Interviewer: The site we're discussing features a proline, set in a loop between an isoleucine and a tyrosine. What protein is it in?

Designer: The N-terminal domain-containing major fimbrial subunit protein from Bacteroides, possibly just one domain of it. Every structure and outcome here is a computational prediction, with no assay behind it.

Interviewer: The target sequence is: MMNRYNNILQIALSAIFLLAGCEKADTAADSDARHTTLRVTTVPMTIVGEQVPYDTRASKPLNPEDENVIYSLAVLVFDESEGVLHKFDKSGKYYKYIDLKDENGNGLLSTKLPIEDFPVQPDETYTICLVANLSEEQVEKIINDMMADGTAFIHEFQEVSVMIPYVAPDKADGQLETGHVREIYMFGYYRGEVSAHGEISISLGRIISRLEIAFTIDKEPDPENTFYMRMNNLESHAHLFPIEKSPGKYAPTGISRVSSLDNKRYTLYFYAAPNSALDTTRALNLEVWYGPKDLVDLNSITTQHMGYTTIYLCNDQPGVENRNYQLNRNSVYRFNIKLTDKE

The starting binder, a 90-residue miniprotein, is: MITREEAYKLKIKVAILLDTIENLIEKNPDKAEEIVEEAKEFFEEFLEERGRDPELIEELYEEARSYDEFLVMLYMLVAQILNAEVEEEE

Predicted complex (target, then binder):
Amino acid sequence: MMNRYNNILQIALSAIFLLAGCEKADTAADSDARHTTLRVTTVPMTIVGEQVPYDTRASKPLNPEDENVIYSLAVLVFDESEGVLHKFDKSGKYYKYIDLKDENGNGLLSTKLPIEDFPVQPDETYTICLVANLSEEQVEKIINDMMADGTAFIHEFQEVSVMIPYVAPDKADGQLETGHVREIYMFGYYRGEVSAHGEISISLGRIISRLEIAFTIDKEPDPENTFYMRMNNLESHAHLFPIEKSPGKYAPTGISRVSSLDNKRYTLYFYAAPNSALDTTRALNLEVWYGPKDLVDLNSITTQHMGYTTIYLCNDQPGVENRNYQLNRNSVYRFNIKLTDKE
Amino acid sequence: MITREEAYKLKIKVAILLDTIENLIEKNPDKAEEIVEEAKEFFEEFLEERGRDPELIEELYEEARSYDEFLVMLYMLVAQILNAEVEEEE
């Protein structure tokens, strides 16, 4: 039993621990008395869709302030002339990792960093990338994969994506976890010259978005029933660098219950990676079942339901000719769905 | 039972493992079937150790339309199982 676990884990650990093999003389020497600092903040999320007519904030499981927290930063430096990733001389690594958690595990809403050890020269142009809230292990894997041929380029980094650690429905309630286990990945960059004095600013954007989905029924609810849901065409990965096309690695979720305080309005909060779908073929969609709330095996709802429908999450008003199914990063999408009694 | 932080750390390790498996398949396409079989056996044992039905792994494999989709569905299943093991706070 443990032998196979150890074998696959050992293979994975070996691949993760691969070091960049190629030497490069592309790392800048130590800078003279550099006083430049790097200011790091977050970009506000873009709100898409209309606010819920009734105030439901008391029933939300989410704390929006947790979405702004920076727990760690990884720094990557690419030169402008060739787009080549530079090594940090002090560590010998092609990244710098900064743990920002205090002794209690708290992170920061913003920070300032000295850049004296960054592999940059005065008056030269660079792209400085910040990746927030990945573990160092994740960052090492990304770097090792990019450095497999001895040199990494920014255009390769632009194609890098990471698996999103989706918070599957917890304990049958179908709500997203809040707080301690949710570290939102963020990304930002600065492109320009790095002066010997002054301040550079990078604003981090979340690489995922929050979905707020409210279902309203138009007839008297049965307290012995509830809704179940499954998402299809969920993007499992998100790019770090903001590019228009999403990775296209789709999967469904499992089936979850949707809870309600009043049996008339059902609310779901979910974090999702961007989806660049142009039509319904790969658009994120929601299968919804209505049926008995006391099912032991949730998959039984597919045969024991009293109502079923599929809902494509769309950002346009009903009736527009070309519906917009795209989900962008760093946004809050509010979907208000009225379910009819025919379903 | 595990803490919420322990569950999150395990989910990250599983995500890294699954991305590594995907890279191995891409670099060794003639061995993809062998690599996937080893992954299936590993996660079957993972489920058994947690009192879950290992047949769920084969069900995911049969449902998936590609190796990439299978690996993502594995992640989703493992995440669900780990979430279910989290201790409830008062």

The first replacement is A15I, in the binder's helix 1. How does it fare?

Designer: The predicted effect is strongly positive, and it becomes the running best. Alanine reaches only the target's M163, while isoleucine also meets that loop proline, P165. The larger branched side chain probably fills out this nonpolar patch. Elsewhere, the binder's M76 picks up target T253.

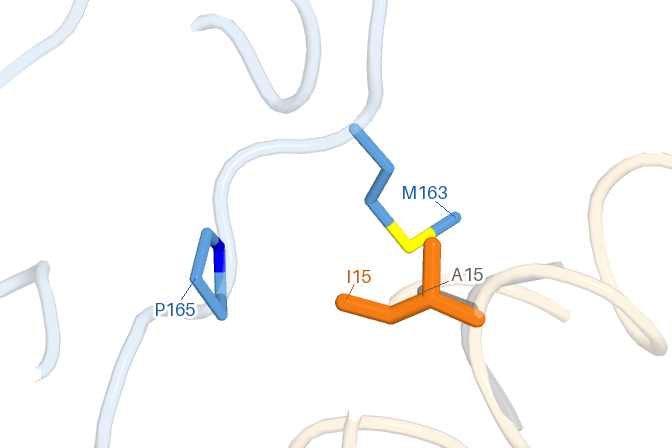
A15I beside target M163 and P165, with the old side chain gray, the new one orange and target residues blue. Here and below, any dashes link polar atoms that lie close in one sampled model; the description keeps to bonds found in a majority of the models.

Interviewer: With I15 carried forward, what about I16Q next door?

Designer: That is a far poorer predicted binder. Isoleucine lies against the target's E137 and Q138, but with glutamine the binder can't be placed reliably. Those target residues are polar, yet their carbon stems may need a nonpolar partner.

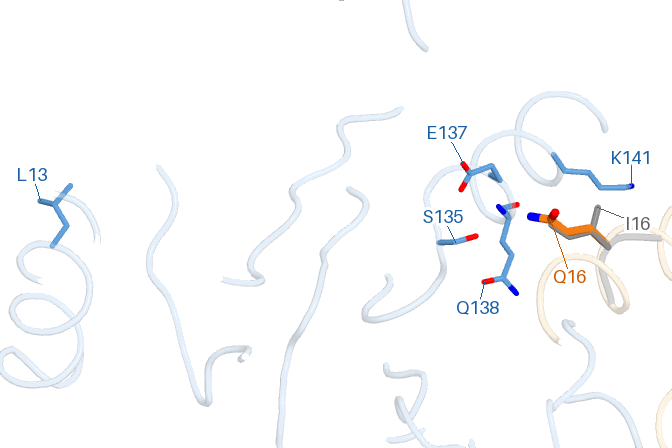
I16Q with target L13, S135, E137, Q138 and K141.

Interviewer: And E22Y, further along helix 1?

Designer: It is predicted to bind more weakly. Glutamate forms a salt bridge with the target's K249. Tyrosine still touches that lysine but can't pair with its charge, and the binder repositions. The lost bridge is the likely cost.

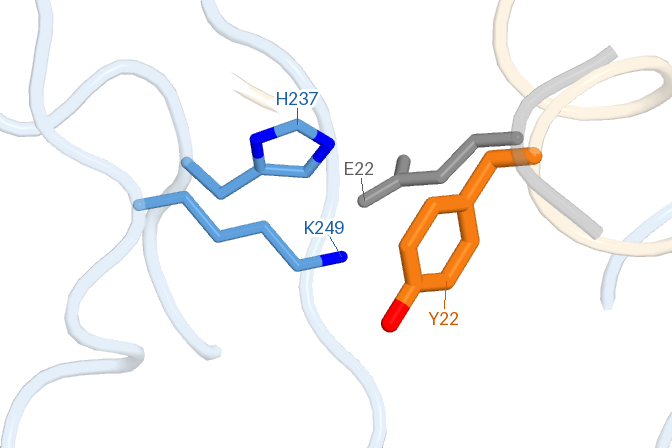
E22Y with target H237 and K249.

Interviewer: What does M76G do in the binder's helix 4?

Designer: It is far inferior by the score. Methionine rests against target Y166 and T253, whereas glycine offers only a backbone hydrogen bond to A168. The binder moves, its A79 meeting target V167 and its I15 leaving P165. Lost packing probably hurts, and glycine may also loosen the helix.

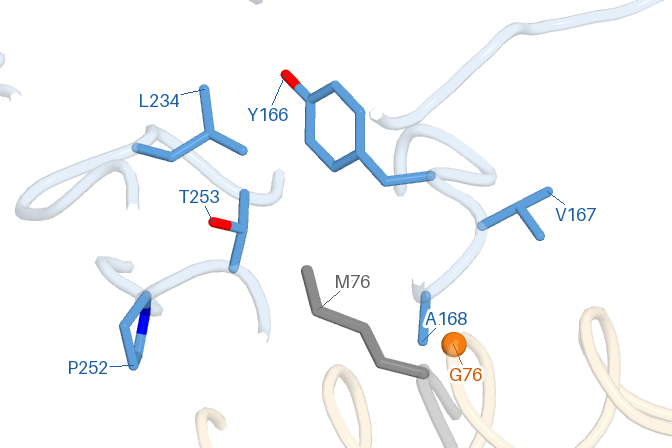
M76G with target Y166, V167, A168, L234, P252 and T253.

Interviewer: How about its neighbor, with Y75K?

Designer: The predicted effect is strongly negative. Tyrosine covers the target's M163, P165 and Y166 and hydrogen-bonds to the Y166 backbone. Lysine leaves no dependable binding arrangement, presumably because a flexible, charged chain can't stand in for that ring.

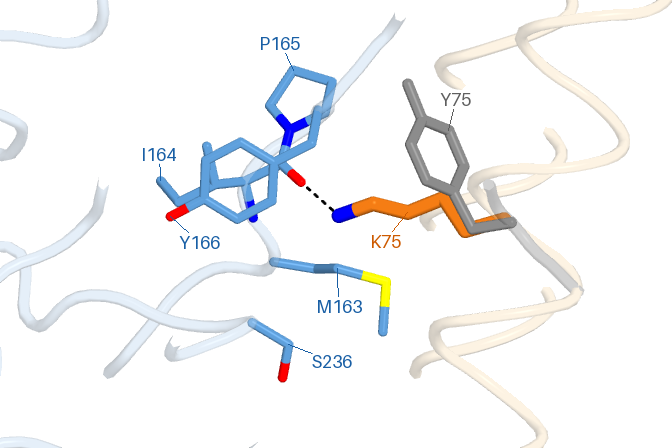
Y75K with target M163, I164, P165, Y166 and S236.

Interviewer: Over in helix 2, what comes of E45Q?

Designer: It is level with the running best by the score, so it isn't kept. Neither side chain holds a lasting contact with the target. The binder's M76 lets go of target T253, which suggests that contact is dispensable.

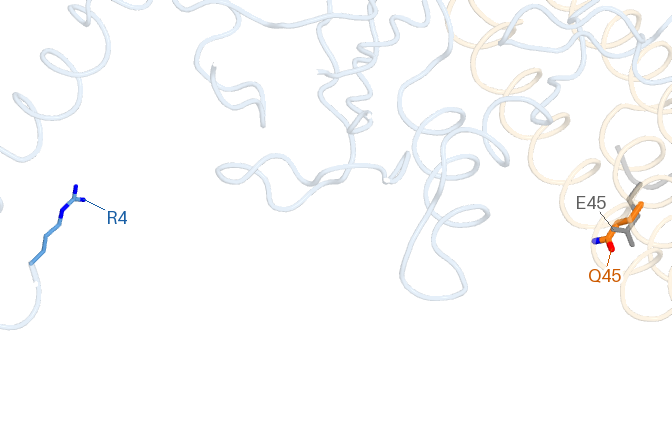
E45Q with the target's R4.

Interviewer: What happens back in helix 1 with I15Q?

Designer: It is a poorer predicted binder. Glutamine keeps target P165 but trades packing against M163 for a hydrogen bond to its backbone. The binder resettles, and its E22 gains a hydrogen bond to target H237. The new polar bonds apparently don't make up for isoleucine's nonpolar fit.

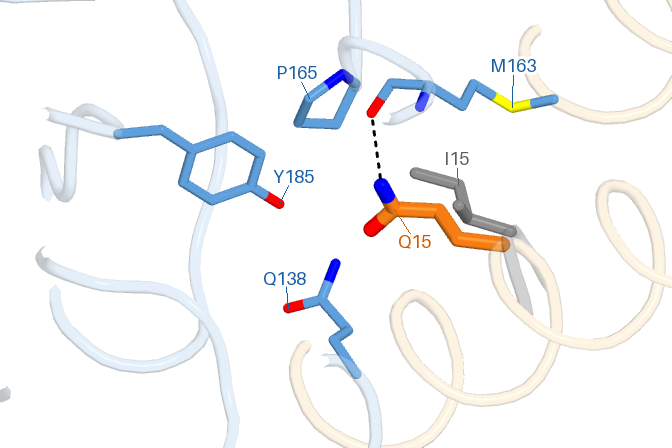
I15Q with target Q138, M163, P165 and Y185.

Interviewer: And Y75I, in helix 4?

Designer: That is predicted to bind much more weakly. Isoleucine retains target M163 but loses P165, Y166 and the backbone hydrogen bond. As the binder shifts, its M73 meets target P252 and its M76 leaves T253. Taken with the lysine result, this suggests the site needs tyrosine's reach and perhaps its hydroxyl, beyond mere hydrophobicity.

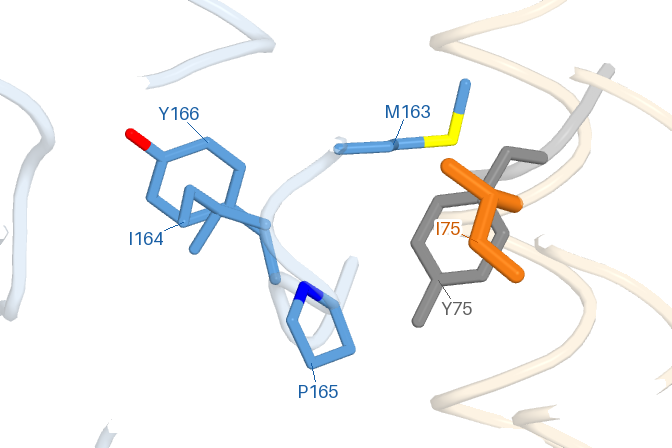
Y75I with target M163, I164, P165 and Y166.

Interviewer: What does D19L bring to helix 1?

Designer: A large negative predicted effect. Aspartate and leucine both sit against the target's K141, so the contacts alone don't explain it. My inference is that the lysine favors an opposite charge beside it.

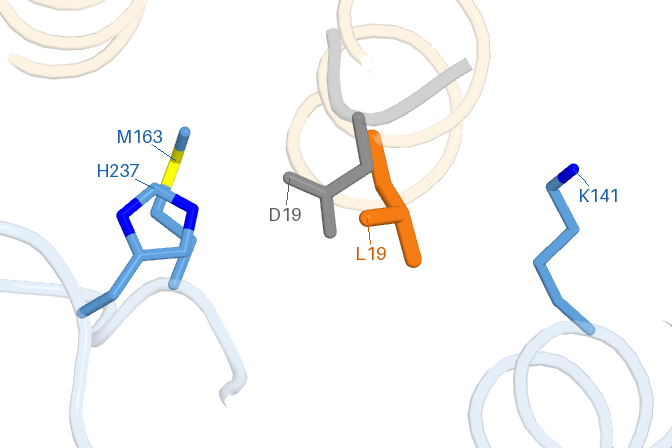
D19L with target K141, M163 and H237.

Interviewer: How does R50I do in helix 2?

Designer: Predicted binding is about unchanged. Arginine has no persistent partner, while isoleucine reaches the target's Y5. The binder's M73 and Q80 also meet target P252 and A168, respectively. These additions bring no clear benefit, and the replacement is dropped.

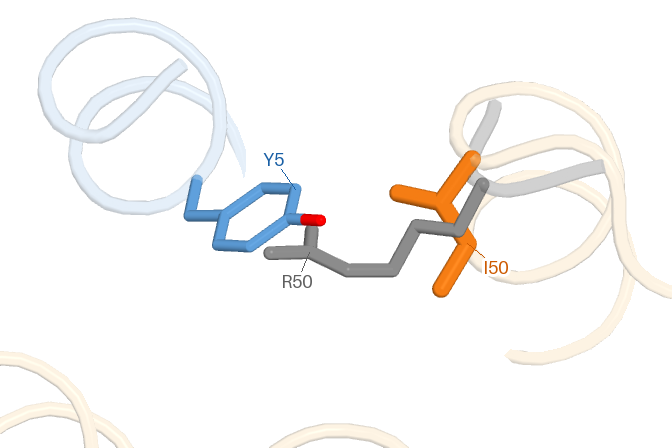
R50I with target Y5, the old binder overlaid on the new pose.

Interviewer: What about R4H, near the start of helix 1?

Designer: The predicted effect is neutral. The binder's arginine forms a salt bridge with target E177 in the starting design, but only grazes it in the running best. Histidine gives up even that, so there seems to be little to lose.

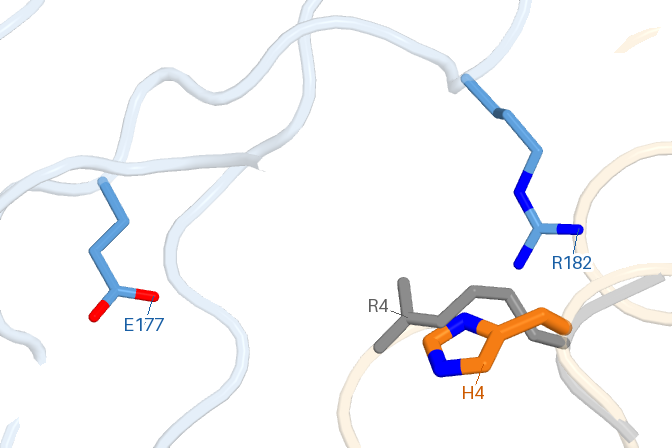
R4H with target E177 and R182.

Interviewer: And F42Q, in helix 2?

Designer: It ties by the score. Phenylalanine leans on the target's Y5, and glutamine finds no regular partner. As in the R50I round, touching Y5 appears to count for little.

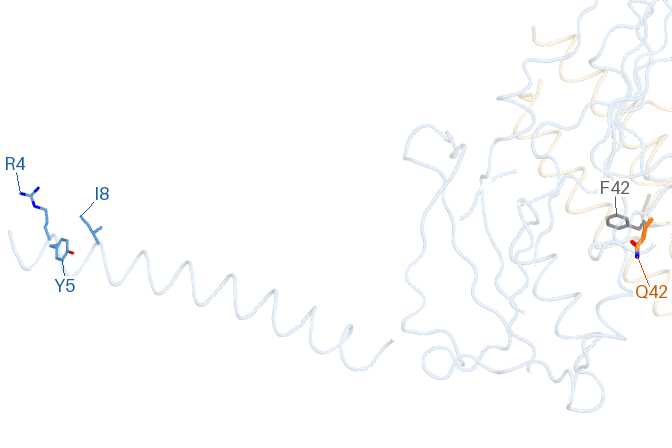
F42Q with target R4, Y5 and I8.

Interviewer: How does D19Y compare with the running best?

Designer: It is a much poorer predicted binder. Tyrosine keeps target K141 and adds I142, while the binder's T20 and D68 meet target K141 and K249, respectively. Despite the extra contact, it shares leucine's lack of a negative charge, which plausibly explains both results.

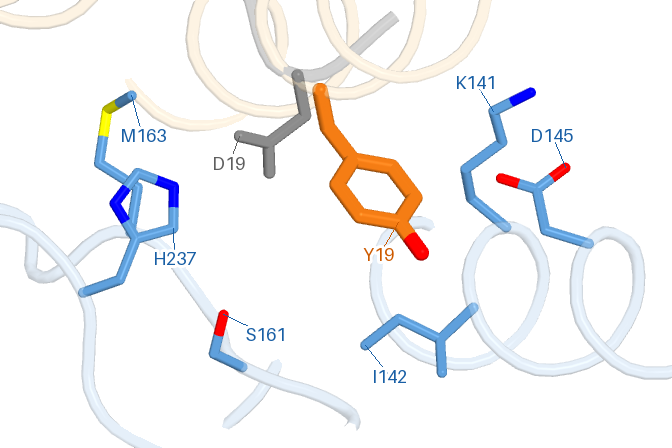
D19Y with target K141, I142, D145, S161, M163 and H237.

Interviewer: What of A84H, toward the end of helix 4?

Designer: It is predicted to bind about as tightly. Alanine stays clear of the target, and histidine just brushes the loop at D170, K171 and A172, probably too lightly to matter.

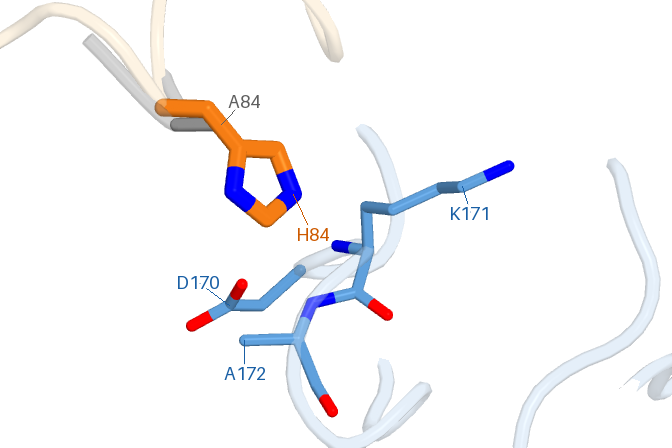
A84H with target D170, K171 and A172.

Interviewer: And L17T, in helix 1?

Designer: There is no real predicted effect. Neither leucine nor threonine engages the target consistently, which may be why this position tolerates a polar residue when its neighbor, position 16, doesn't.

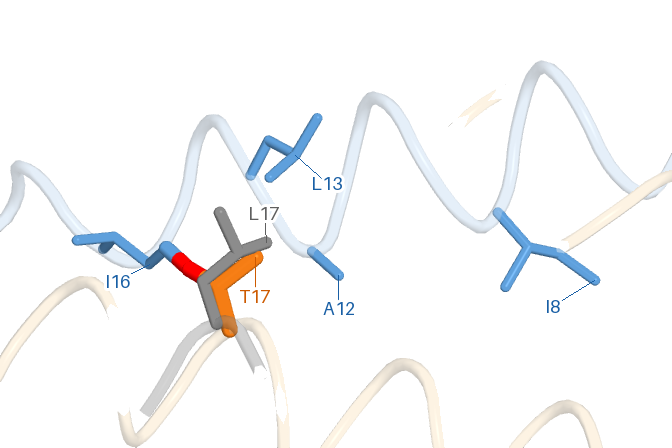
L17T with the target's I8, A12, L13 and I16.

Interviewer: What does F46L do in helix 2?

Designer: It comes out even by the score. Neither residue makes steady contact with the target, and leucine preserves the nonpolar character. The running best still carries only A15I.

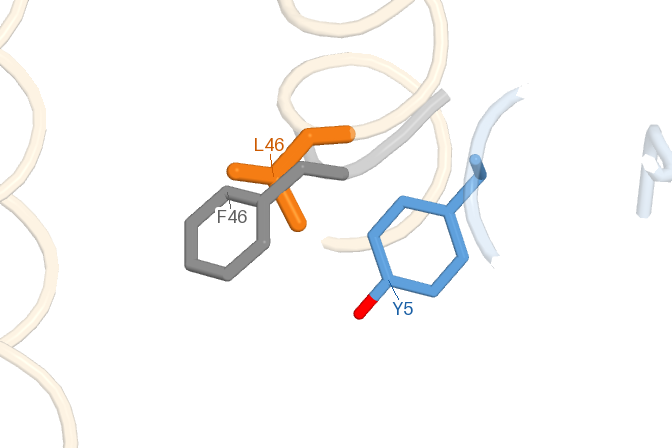
F46L with target Y5.

Interviewer: How about K11R, in helix 1?

Designer: It is predicted to bind more tightly and becomes the running best. Lysine skims target V167, while arginine lightly touches P165 and Y166 too. The binder's I12 regains target P165, and its M76 loses T253. Arginine's broad, flat tip may help seat the helix against the loop, though such faint contacts don't fully explain the gain.

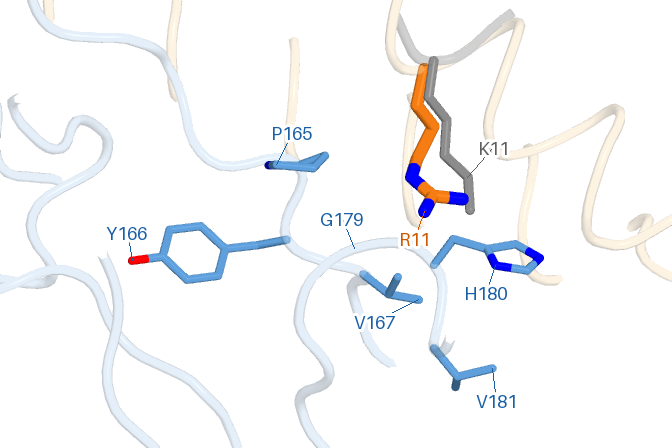
K11R with target P165, Y166, V167, G179, H180 and V181.

Interviewer: Where does that leave the design?

Designer: The best overall is A15I+K11R, far superior to the start by the score, with a confidently predicted interface. Its sequence is: MITREEAYKLRIKVIILLDTIENLIEKNPDKAEEIVEEAKEFFEEFLEERGRDPELIEELYEEARSYDEFLVMLYMLVAQILNAEVEEEE

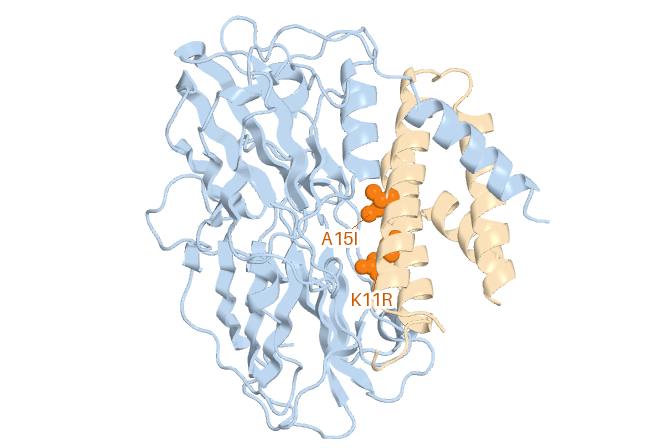
The whole final complex, with the target pale blue, the binder pale orange and the side chains that differ from the start as orange spheres.

Interviewer: So what does this target want from a binder?

Designer: The predictions favor helices 1 and 4 covering the target's stretch from M163 to Y166. That calls for a branched nonpolar residue at binder position 15, tyrosine at 75 to pack and hydrogen-bond to the loop backbone, and a substantial side chain such as methionine at 76. They also favor isoleucine at 16, against target E137 and Q138, and arginine over lysine at 11.

Around that patch, they favor acidic residues facing the target's lysines. In the final model, the binder's D19 forms a salt bridge with K141, despite the like charge of target D145 nearby, and its E22 pairs with K249. The binder's Y8, I12, N23, V72 and N83 also line the interface, but no round tests them.

What the predictions disfavor is glutamine at 15 or 16, lysine or isoleucine at 75, glycine at 76, and bulky uncharged residues in place of the acids at 19 and 22. The replacements at 4, 17, 84 and along helix 2 make little predicted difference.